Designing a nanobody against a DUF4183 domain

The target, from a DUF4183 domain-containing protein of Bacillales: MGLKIIKPTYEMGSKVVTAPVVTRFFHQTLEEKQAGDTIKVDVSDFLDDTGETPDELPELNMSNSYFNVYINGMLQMEDNFAYTAGEAGIGNLLITLPEESHIASGTPIILEVINYEPVVE

The starting binder, a nanobody (VHH): QLQLVESGGGLVQAGGSMRLSCAASGSISNDVIGWHRQAPGKQRELVAAISPVGTYYDDSVKGRFTISRDNTKNTVYLQMNSLKVEDTAVYYCARFATSGNTEQYWGQGTQVTVSS

Here is the predicted structure of the unmutated complex.
Amino acid sequence: MGLKIIKPTYEMGSKVVTAPVVTRFFHQTLEEKQAGDTIKVDVSDFLDDTGETPDELPELNMSNSYFNVYINGMLQMEDNFAYTAGEAGIGNLLITLPEESHIASGTPIILEVINYEPVVE
Amino acid sequence: QLQLVESGGGLVQAGGSMRLSCAASGSISNDVIGWHRQAPGKQRELVAAISPVGTYYDDSVKGRFTISRDNTKNTVYLQMNSLKVEDTAVYYCARFATSGNTEQYWGQGTQVTVSS
Repeated sequence: MGLKIIKPTYEMGSKVVTAPVVTRFFHQTLEEKQAGDTIKVDVSDFLDDTGETPDELPELNMSNSYFNVYINGMLQMEDNFAYTAGEAGIGNLLITLPEESHIASGTPIILEVINYEPVVE
Repeated sequence: QLQLVESGGGLVQAGGSMRLSCAASGSISNDVIGWHRQAPGKQRELVAAISPVGTYYDDSVKGRFTISRDNTKNTVYLQMNSLKVEDTAVYYCARFATSGNTEQYWGQGTQVTVSS
């Protein structure tokens, strides 16, 4: 009874889970783009889910994030996209069109950013 | 962890030329590297970027600036010709996030001053 056991009890006073934070950004191209073109979509050229211009593209959580790009409703394979977080002028999505591809004027582009965050319940 | 170090900035007369360098501590051959600039009192803006498959230029610099990469030296260059006073800014090198690597890196910046 007088012994203090240094390790083995832990009590579940709280849980840590991972919660996804999903933000979506919407853009419609203004002109046709050809193979080899690089398209920059600045954060000021997006709309968020409420239809407002977002203040920034979110930082990507180290090792706990990814982003998806949809062009004309189709999820794109990853090789031709680059992302910079930040406010207008800094935050942007770069899209480089591969060989023999093009994007018609008025094509919707959706950027979906997923960050996982710890949550203590 | 990747480190990016800018060099080559300084004072130049309008109409002149200057080349900026962005030296990386590791391979950047598959990376997207960009140059941003920030003039006093203004928002930072993307000026140019280079990827394995293409280049981007802001309209304000298209035809005057050229971005290039030397993979053997892990270095990206920004050749700036026909410089204007409005090109005066701190120029930052950055690596963009990609789907394969979501980490972004920024250099410390190098000052470019274009005198009239």

Residues are numbered sequentially along each chain, not by an antibody scheme. The site lies mostly on target strands, which present T38, K40, F67, F81 through T84, L94 and T96. Target loops add hydrophobic L60, M62 and I90 and acidic E78 and D79. At the start, the binder's CDR2 meets target T38, K40 and T96, its framework touches target I90, and its CDR3 residue A97 makes a backbone hydrogen bond with target Y83.

Nothing here is measured; all structures and effects are computed predictions. Each trial mutates the template, meaning the best binder so far, and its mutations carry forward only if they improve on it.

When Y56->I in CDR2 and T98->Y in CDR3 are applied, binding is expected to weaken greatly. Y56 originally rests on target T38 and K40, while T98 only grazes target F67 and F81. The mutant cannot be placed reliably on the target, so there are no new contacts to explain the loss.

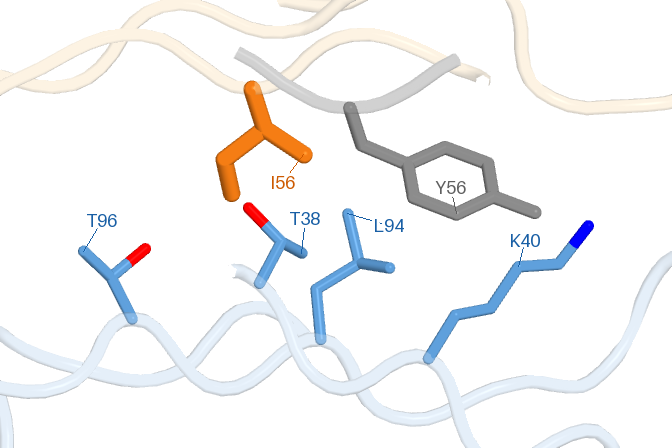
Y56->I beside target T38, K40, L94 and T96, with the old side chain gray, the new one orange and target residues blue. Only one of the repeated predictions is pictured each time, with dashes for its possible hydrogen bonds; the text goes by what most predictions agree on, which may be fewer bonds.

With Y56->L and the CDR3 mutation F96->L in place, predicted binding is weaker than for the template. L56 keeps target T38 and trades target K40 for L94. F96 covers target A82, Y83, T84 and L94, whereas L96 reaches only A82. The framework also leaves target I90. Shrinking both aromatic side chains probably leaves the strands less well covered.

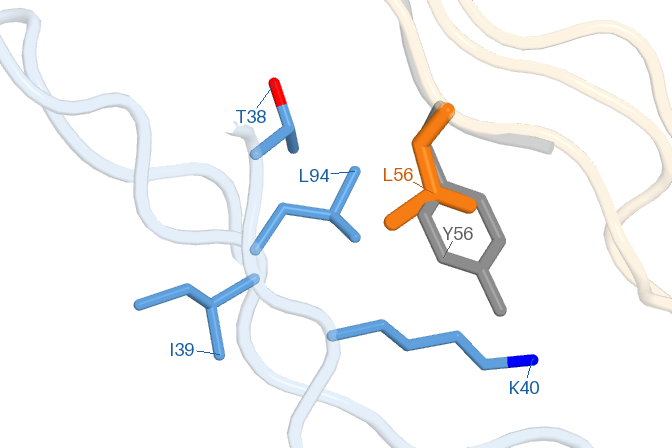
Y56->L with target T38, I39, K40 and L94.

Following F96->L, S99->Q and T102->N, all in CDR3, the target is predicted to be bound about as well as by the template. Position 96 loses the same packing. Q99, however, reaches target F67 and E78, which serine hardly touches, and bonds to the F67 backbone. N102 exchanges packing against target L60 for hydrogen bonds with target S65. Gains and losses may cancel.

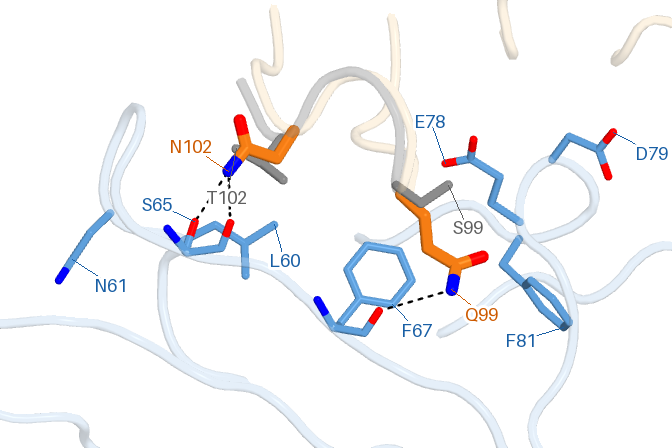
S99->Q and T102->N near target L60, S65, F67 and E78.

Swapped into the template, T55->Q in CDR2 and T102->I do not appreciably alter modelled binding. Position 55 bonds to target T38 through its backbone, which glutamine can equally supply. I102 moves from target L60 to M62 and S65, apparently an even trade.

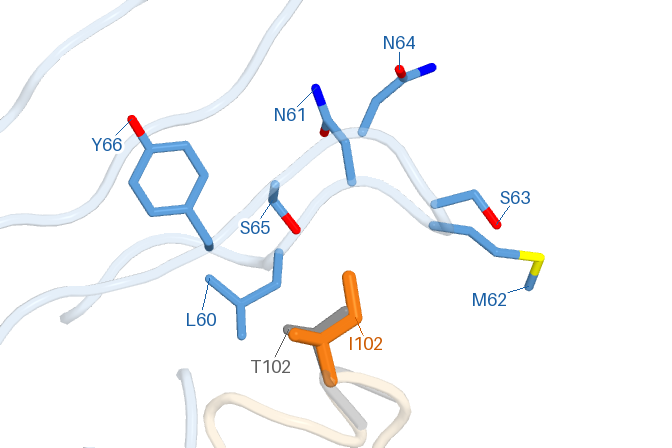
T102->I with target L60, M62 and S65.

In the presence of V53->T in CDR2, with F96->L and E103->I in CDR3, predicted binding appears diminished. Position 53 slides from target T96 to P98, L96 again retains only target A82, and I103 gives up the glutamate's contact with target M62. Adding a hydrophobic side chain offers little when it finds no surface to cover.

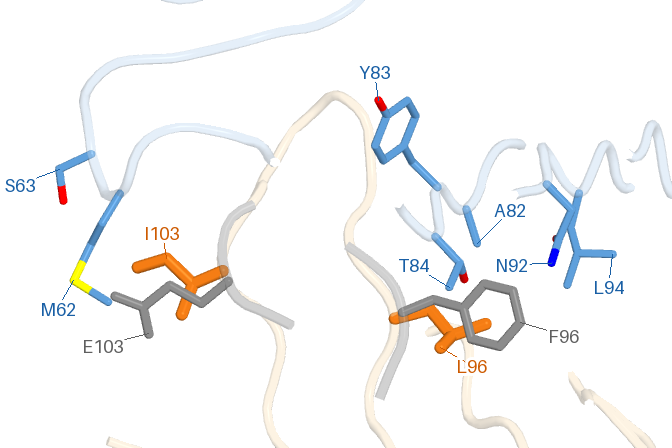
F96->L and E103->I near target M62, S63, A82 and L94.

When F96->L and T102->L are applied, binding is expected to weaken. L102 keeps target L60 and adds target Y66 and F67, suitable partners for leucine. That seems insufficient to offset the ring's lost contacts at position 96, although the two effects are not separated.

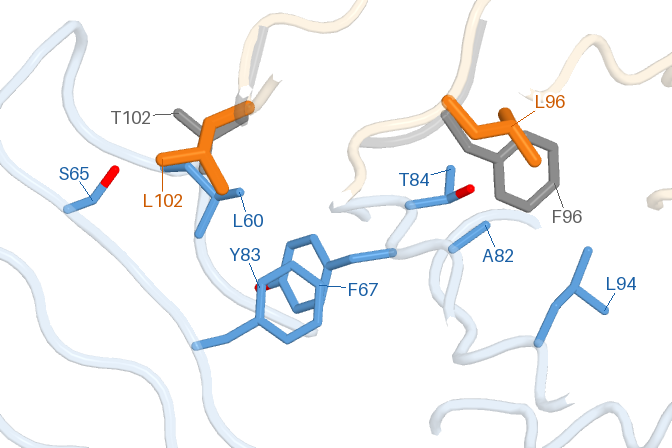
F96->L and T102->L among target L60, F67, A82 and Y83.

With T98->F and Q104->F in place in CDR3, computed binding is much weaker than for the template. Q104 lies against target T84 and bonds to the backbone of target A85, which a phenyl ring cannot do. No dependable complex emerges. Both trials with an aromatic residue at 98 end this way, suggesting limited room there, but each includes another mutation.

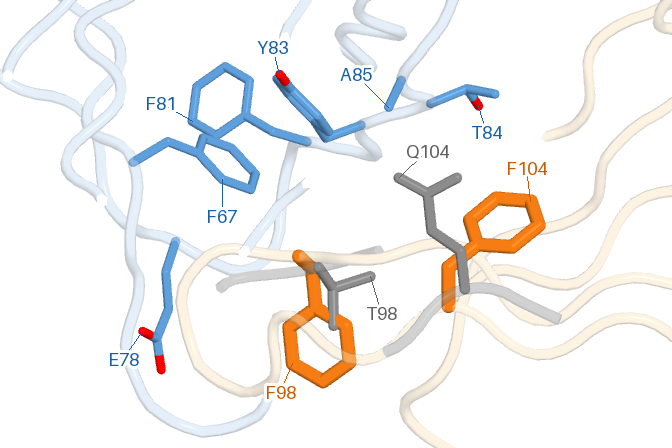
Q104->F and T98->F with target F67, F81, T84 and A85.

Following F96->E, A97->V and S99->K, the target is predicted to be bound worse than by the template. V97 preserves the backbone bond with target Y83, and K99 reaches target F67, E78 and the Q76 backbone. But E96 keeps only target A82, and framework residues R44 and L46 lose their contacts. A charge is probably a poor substitute for a ring on this largely nonpolar patch.

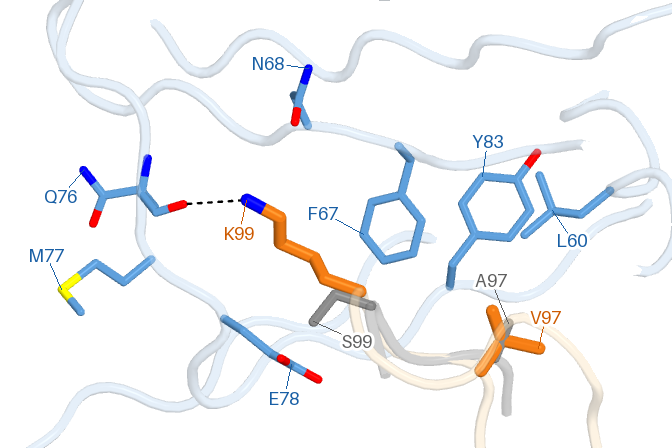
A97->V and S99->K beside target F67, Q76, E78 and Y83.

Swapped into CDR3, S99->L and G100->R boost predicted binding, and this design becomes the template. Serine and glycine contribute little contact here. L99 instead lies on target F67, D79 and F81, and R100 leans on target D79. Both new residues hydrogen-bond to that aspartate through their backbones, and binder T98 joins them. Leucine may anchor the loop against the aromatic rings so that its donors face the carboxylate. Note that the arginine shows no salt bridge.

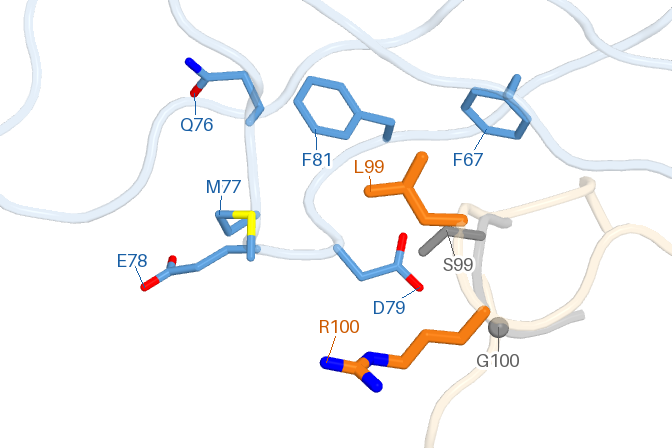
S99->L and G100->R with target F67, E78, D79 and F81.

In the presence of V32->T in CDR1, F96->L and Q104->E, modelled binding appears enhanced, and all three are carried forward. The contacts do not readily explain this. T32 touches target A82 as valine does, L96 loses target L94, and E104 largely lets go of target T84 and A85. Elsewhere, binder Q43 replaces R44 on target I90, T102 reaches target F67, and E103 bonds to target S63. Since F96->L also appears in unsuccessful trials, its value may depend on its neighbors.

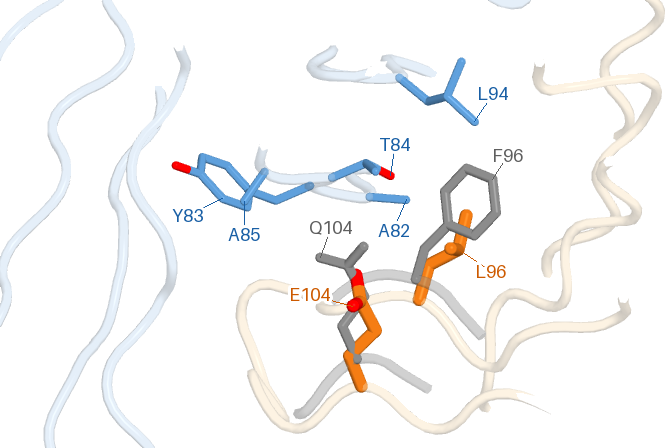
F96->L and Q104->E near target A82, T84, A85 and L94.

When Y56->F and L99->I are applied, binding is expected to stay about the same. F56 covers target T38, K40 and L94 just as tyrosine now does, so the hydroxyl seems dispensable. I99 retains packing against target F67 and F81 and the backbone bond to target D79.

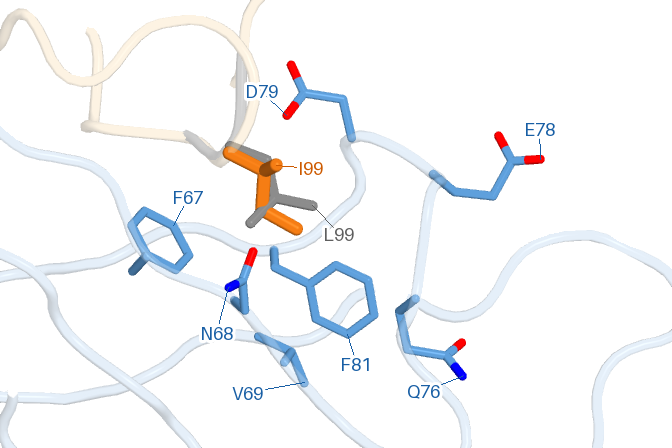
L99->I with target F67, D79 and F81.

With V53->R, T102->L and E103->G in place, predicted binding is about the same as for the template. R53 leaves target T96 for a salt bridge with target E78 and a hydrogen bond with target N80. L102 trades target L60 for Y66, and G103 loses the bond to target S63. An exposed salt bridge often yields little, since both charges are already well solvated.

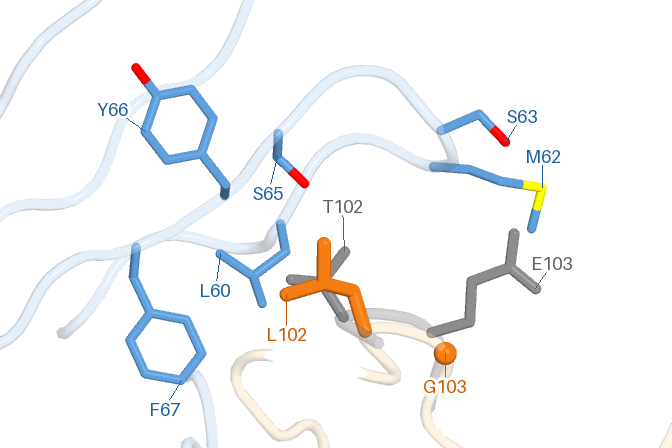
T102->L and E103->G beside target L60, S63, Y66 and F67.

Following S51->Q in CDR2 and E103->Q, the target is predicted to be bound about as well as by the template. Serine only brushes target T96, whereas the longer Q51 bonds to it and reaches target N80. Q103 swaps the bond to target S63 for contact with target M62. Together these polar changes bring no clear advantage.

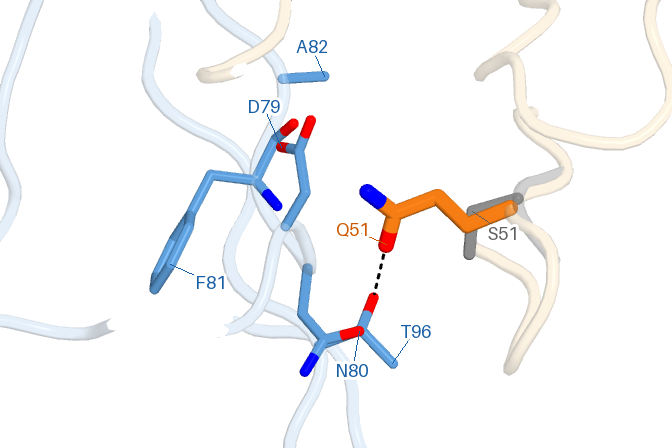
S51->Q with target N80, F81, A82 and T96.

Swapped into the template, L96->F and L99->R impair computed binding. F96 regains target Y83, T84 and L94. R99 finds hydrogen bonds with target F67, N68 and Q76 but abandons target F81 and D79, and binder T98 and R100 lose their bonds to D79 too. The arrangement around that aspartate seems worth more than the added contacts.

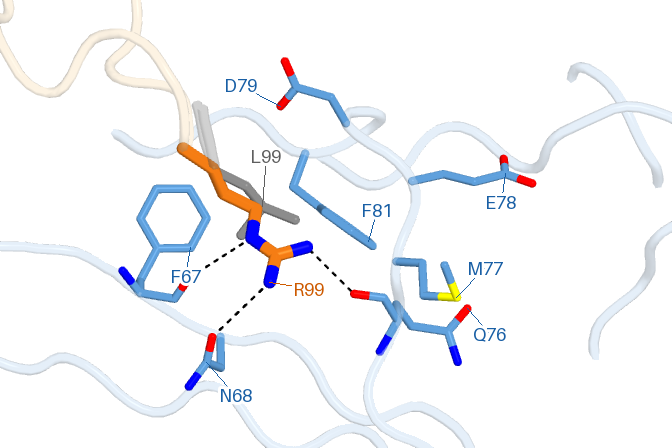
L99->R among target F67, N68, Q76, D79 and F81.

In the presence of T98->E and T102->D, predicted binding appears greatly diminished. E98 replaces a hydrogen bond to target D79 with a nearby negative charge, and the backbone bonds from binder L99 and R100 disappear. Repulsion is a likely cause, and new bonds from D102 to target S63 and S65 do not make up the loss.

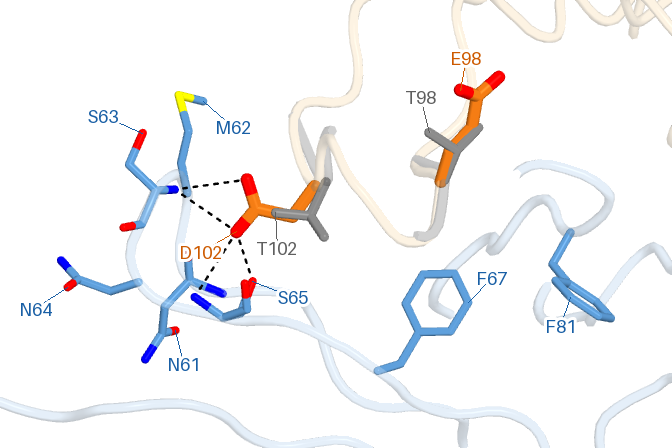
T102->D and T98->E near target M62, S63, S65, F67 and F81.

When T98->I and E103->S are applied, binding is expected to weaken sharply. S103 loses target S63. I98 touches target A82 but has no hydroxyl to offer target D79, and the neighboring backbone bonds vanish again. Because this happens without an added negative charge, threonine's hydroxyl may itself help organize the loop.

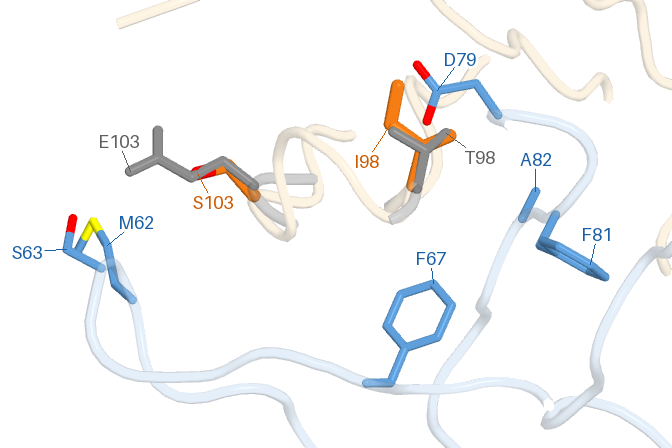
T98->I and E103->S with target S63, D79, F81 and A82.

With S51->F and G54->L in place in CDR2, predicted binding is stronger than for the template, and both are kept. The old residues scarcely reach target T96. F51 spreads over target N80, F81, A82, L94 and T96, while L54 covers target G36, T96 and L97. Filling this space with nonpolar side chains plausibly outweighs the contacts lost by binder T32, V53 and T102.

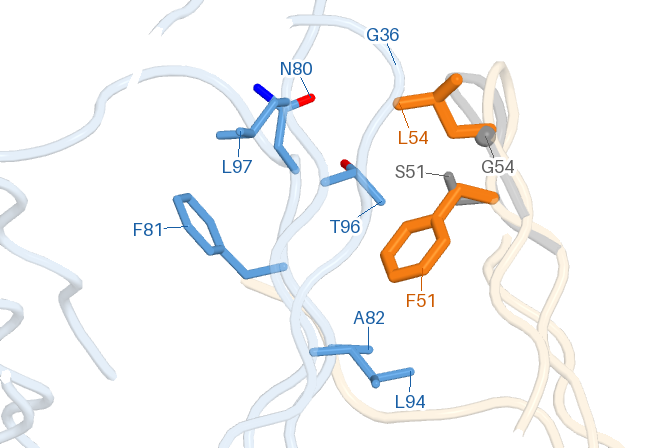
S51->F and G54->L beside target G36, N80, F81, A82, L94, T96 and L97.

Following L54->Q and L99->F, the target is predicted to be bound far worse than by the new template. Q54 keeps target T96 and bonds to the backbone of target L97, but loses target G36. F99 makes only glancing contact, and neither it nor T98 bonds to target D79. Position 99 appears to need the right shape as well as hydrophobicity.

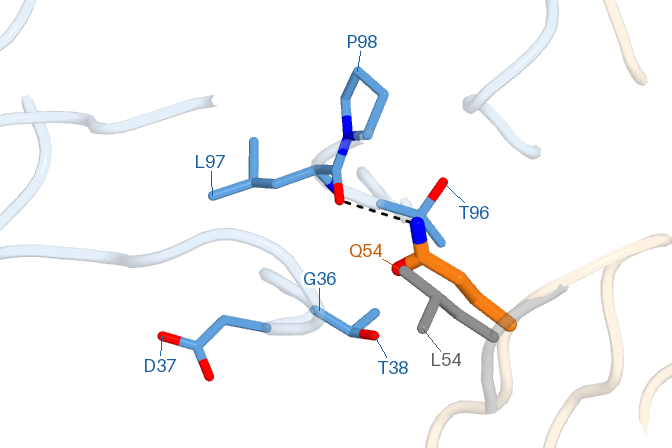
L54->Q with target G36, T96 and L97.

Swapped into the template, F51->E and L96->F severely impair modelled binding, leaving no trustworthy placement of the binder. Glutamate would put a charge where F51 covers target F81, A82 and L94. That seems the likelier cause, since earlier templates accommodate F96, though the mutations are not tested apart.

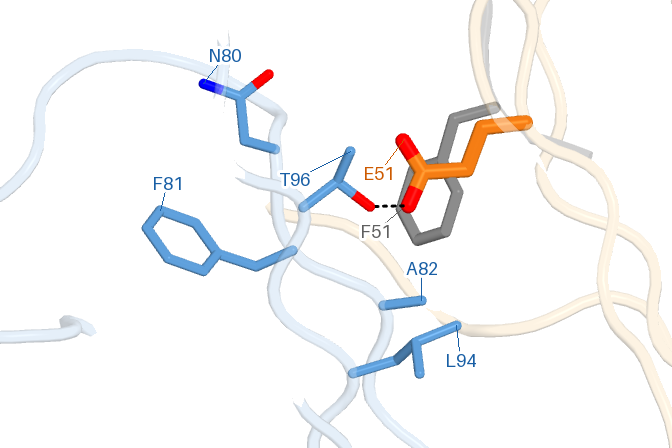
F51->E near target N80, F81, A82, L94 and T96.

The best design carries V32->T, S51->F, G54->L, F96->L, S99->L, G100->R and Q104->E. Its interface is modelled with confidence, and it is predicted to bind far better than the starting nanobody.

Its sequence is: QLQLVESGGGLVQAGGSMRLSCAASGSISNDTIGWHRQAPGKQRELVAAIFPVLTYYDDSVKGRFTISRDNTKNTVYLQMNSLKVEDTAVYYCARLATLRNTEEYWGQGTQVTVSS

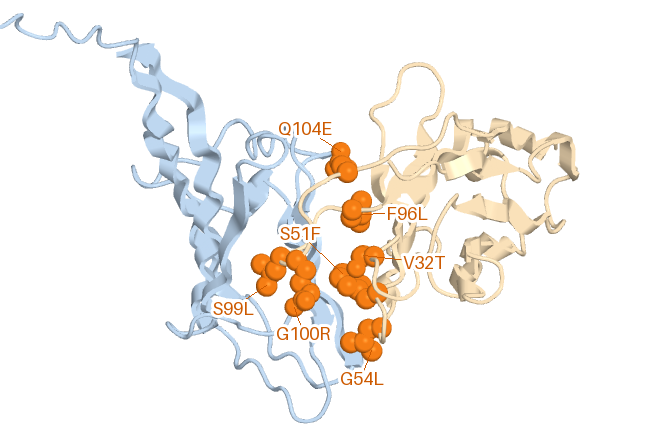
The whole final complex, with the target pale blue, the binder pale orange and side chains that differ from the start as orange spheres.

The predictions favor a binder that holds two neighboring parts of this target, though individual roles are inferred from mutations made in groups. In CDR3, they favor a small hydrogen-bond donor, threonine, at 98 and leucine or isoleucine at 99 against target F67 and F81. T98 and the backbones of 99 and R100 then gather around target D79, while the backbone of 97 pairs with target Y83. In CDR2, they favor nonpolar cover for the strands around target L94 and T96, with aromatic rings at 51 and 56 and leucine at 54. Framework Q43 and L46 add contacts with target I90 and L94.

Binder positions 53, 55, 102 and 103 appear more permissive, and the choice between leucine and phenylalanine at 96 seems to depend on context. The predictions argue against acidic, aromatic or purely hydrophobic residues at 98, arginine or phenylalanine at 99, glutamate at 51 or 96, and removing the ring at 56. Above all, they disfavor gaining contacts elsewhere at the cost of the hydrogen bonds to target D79.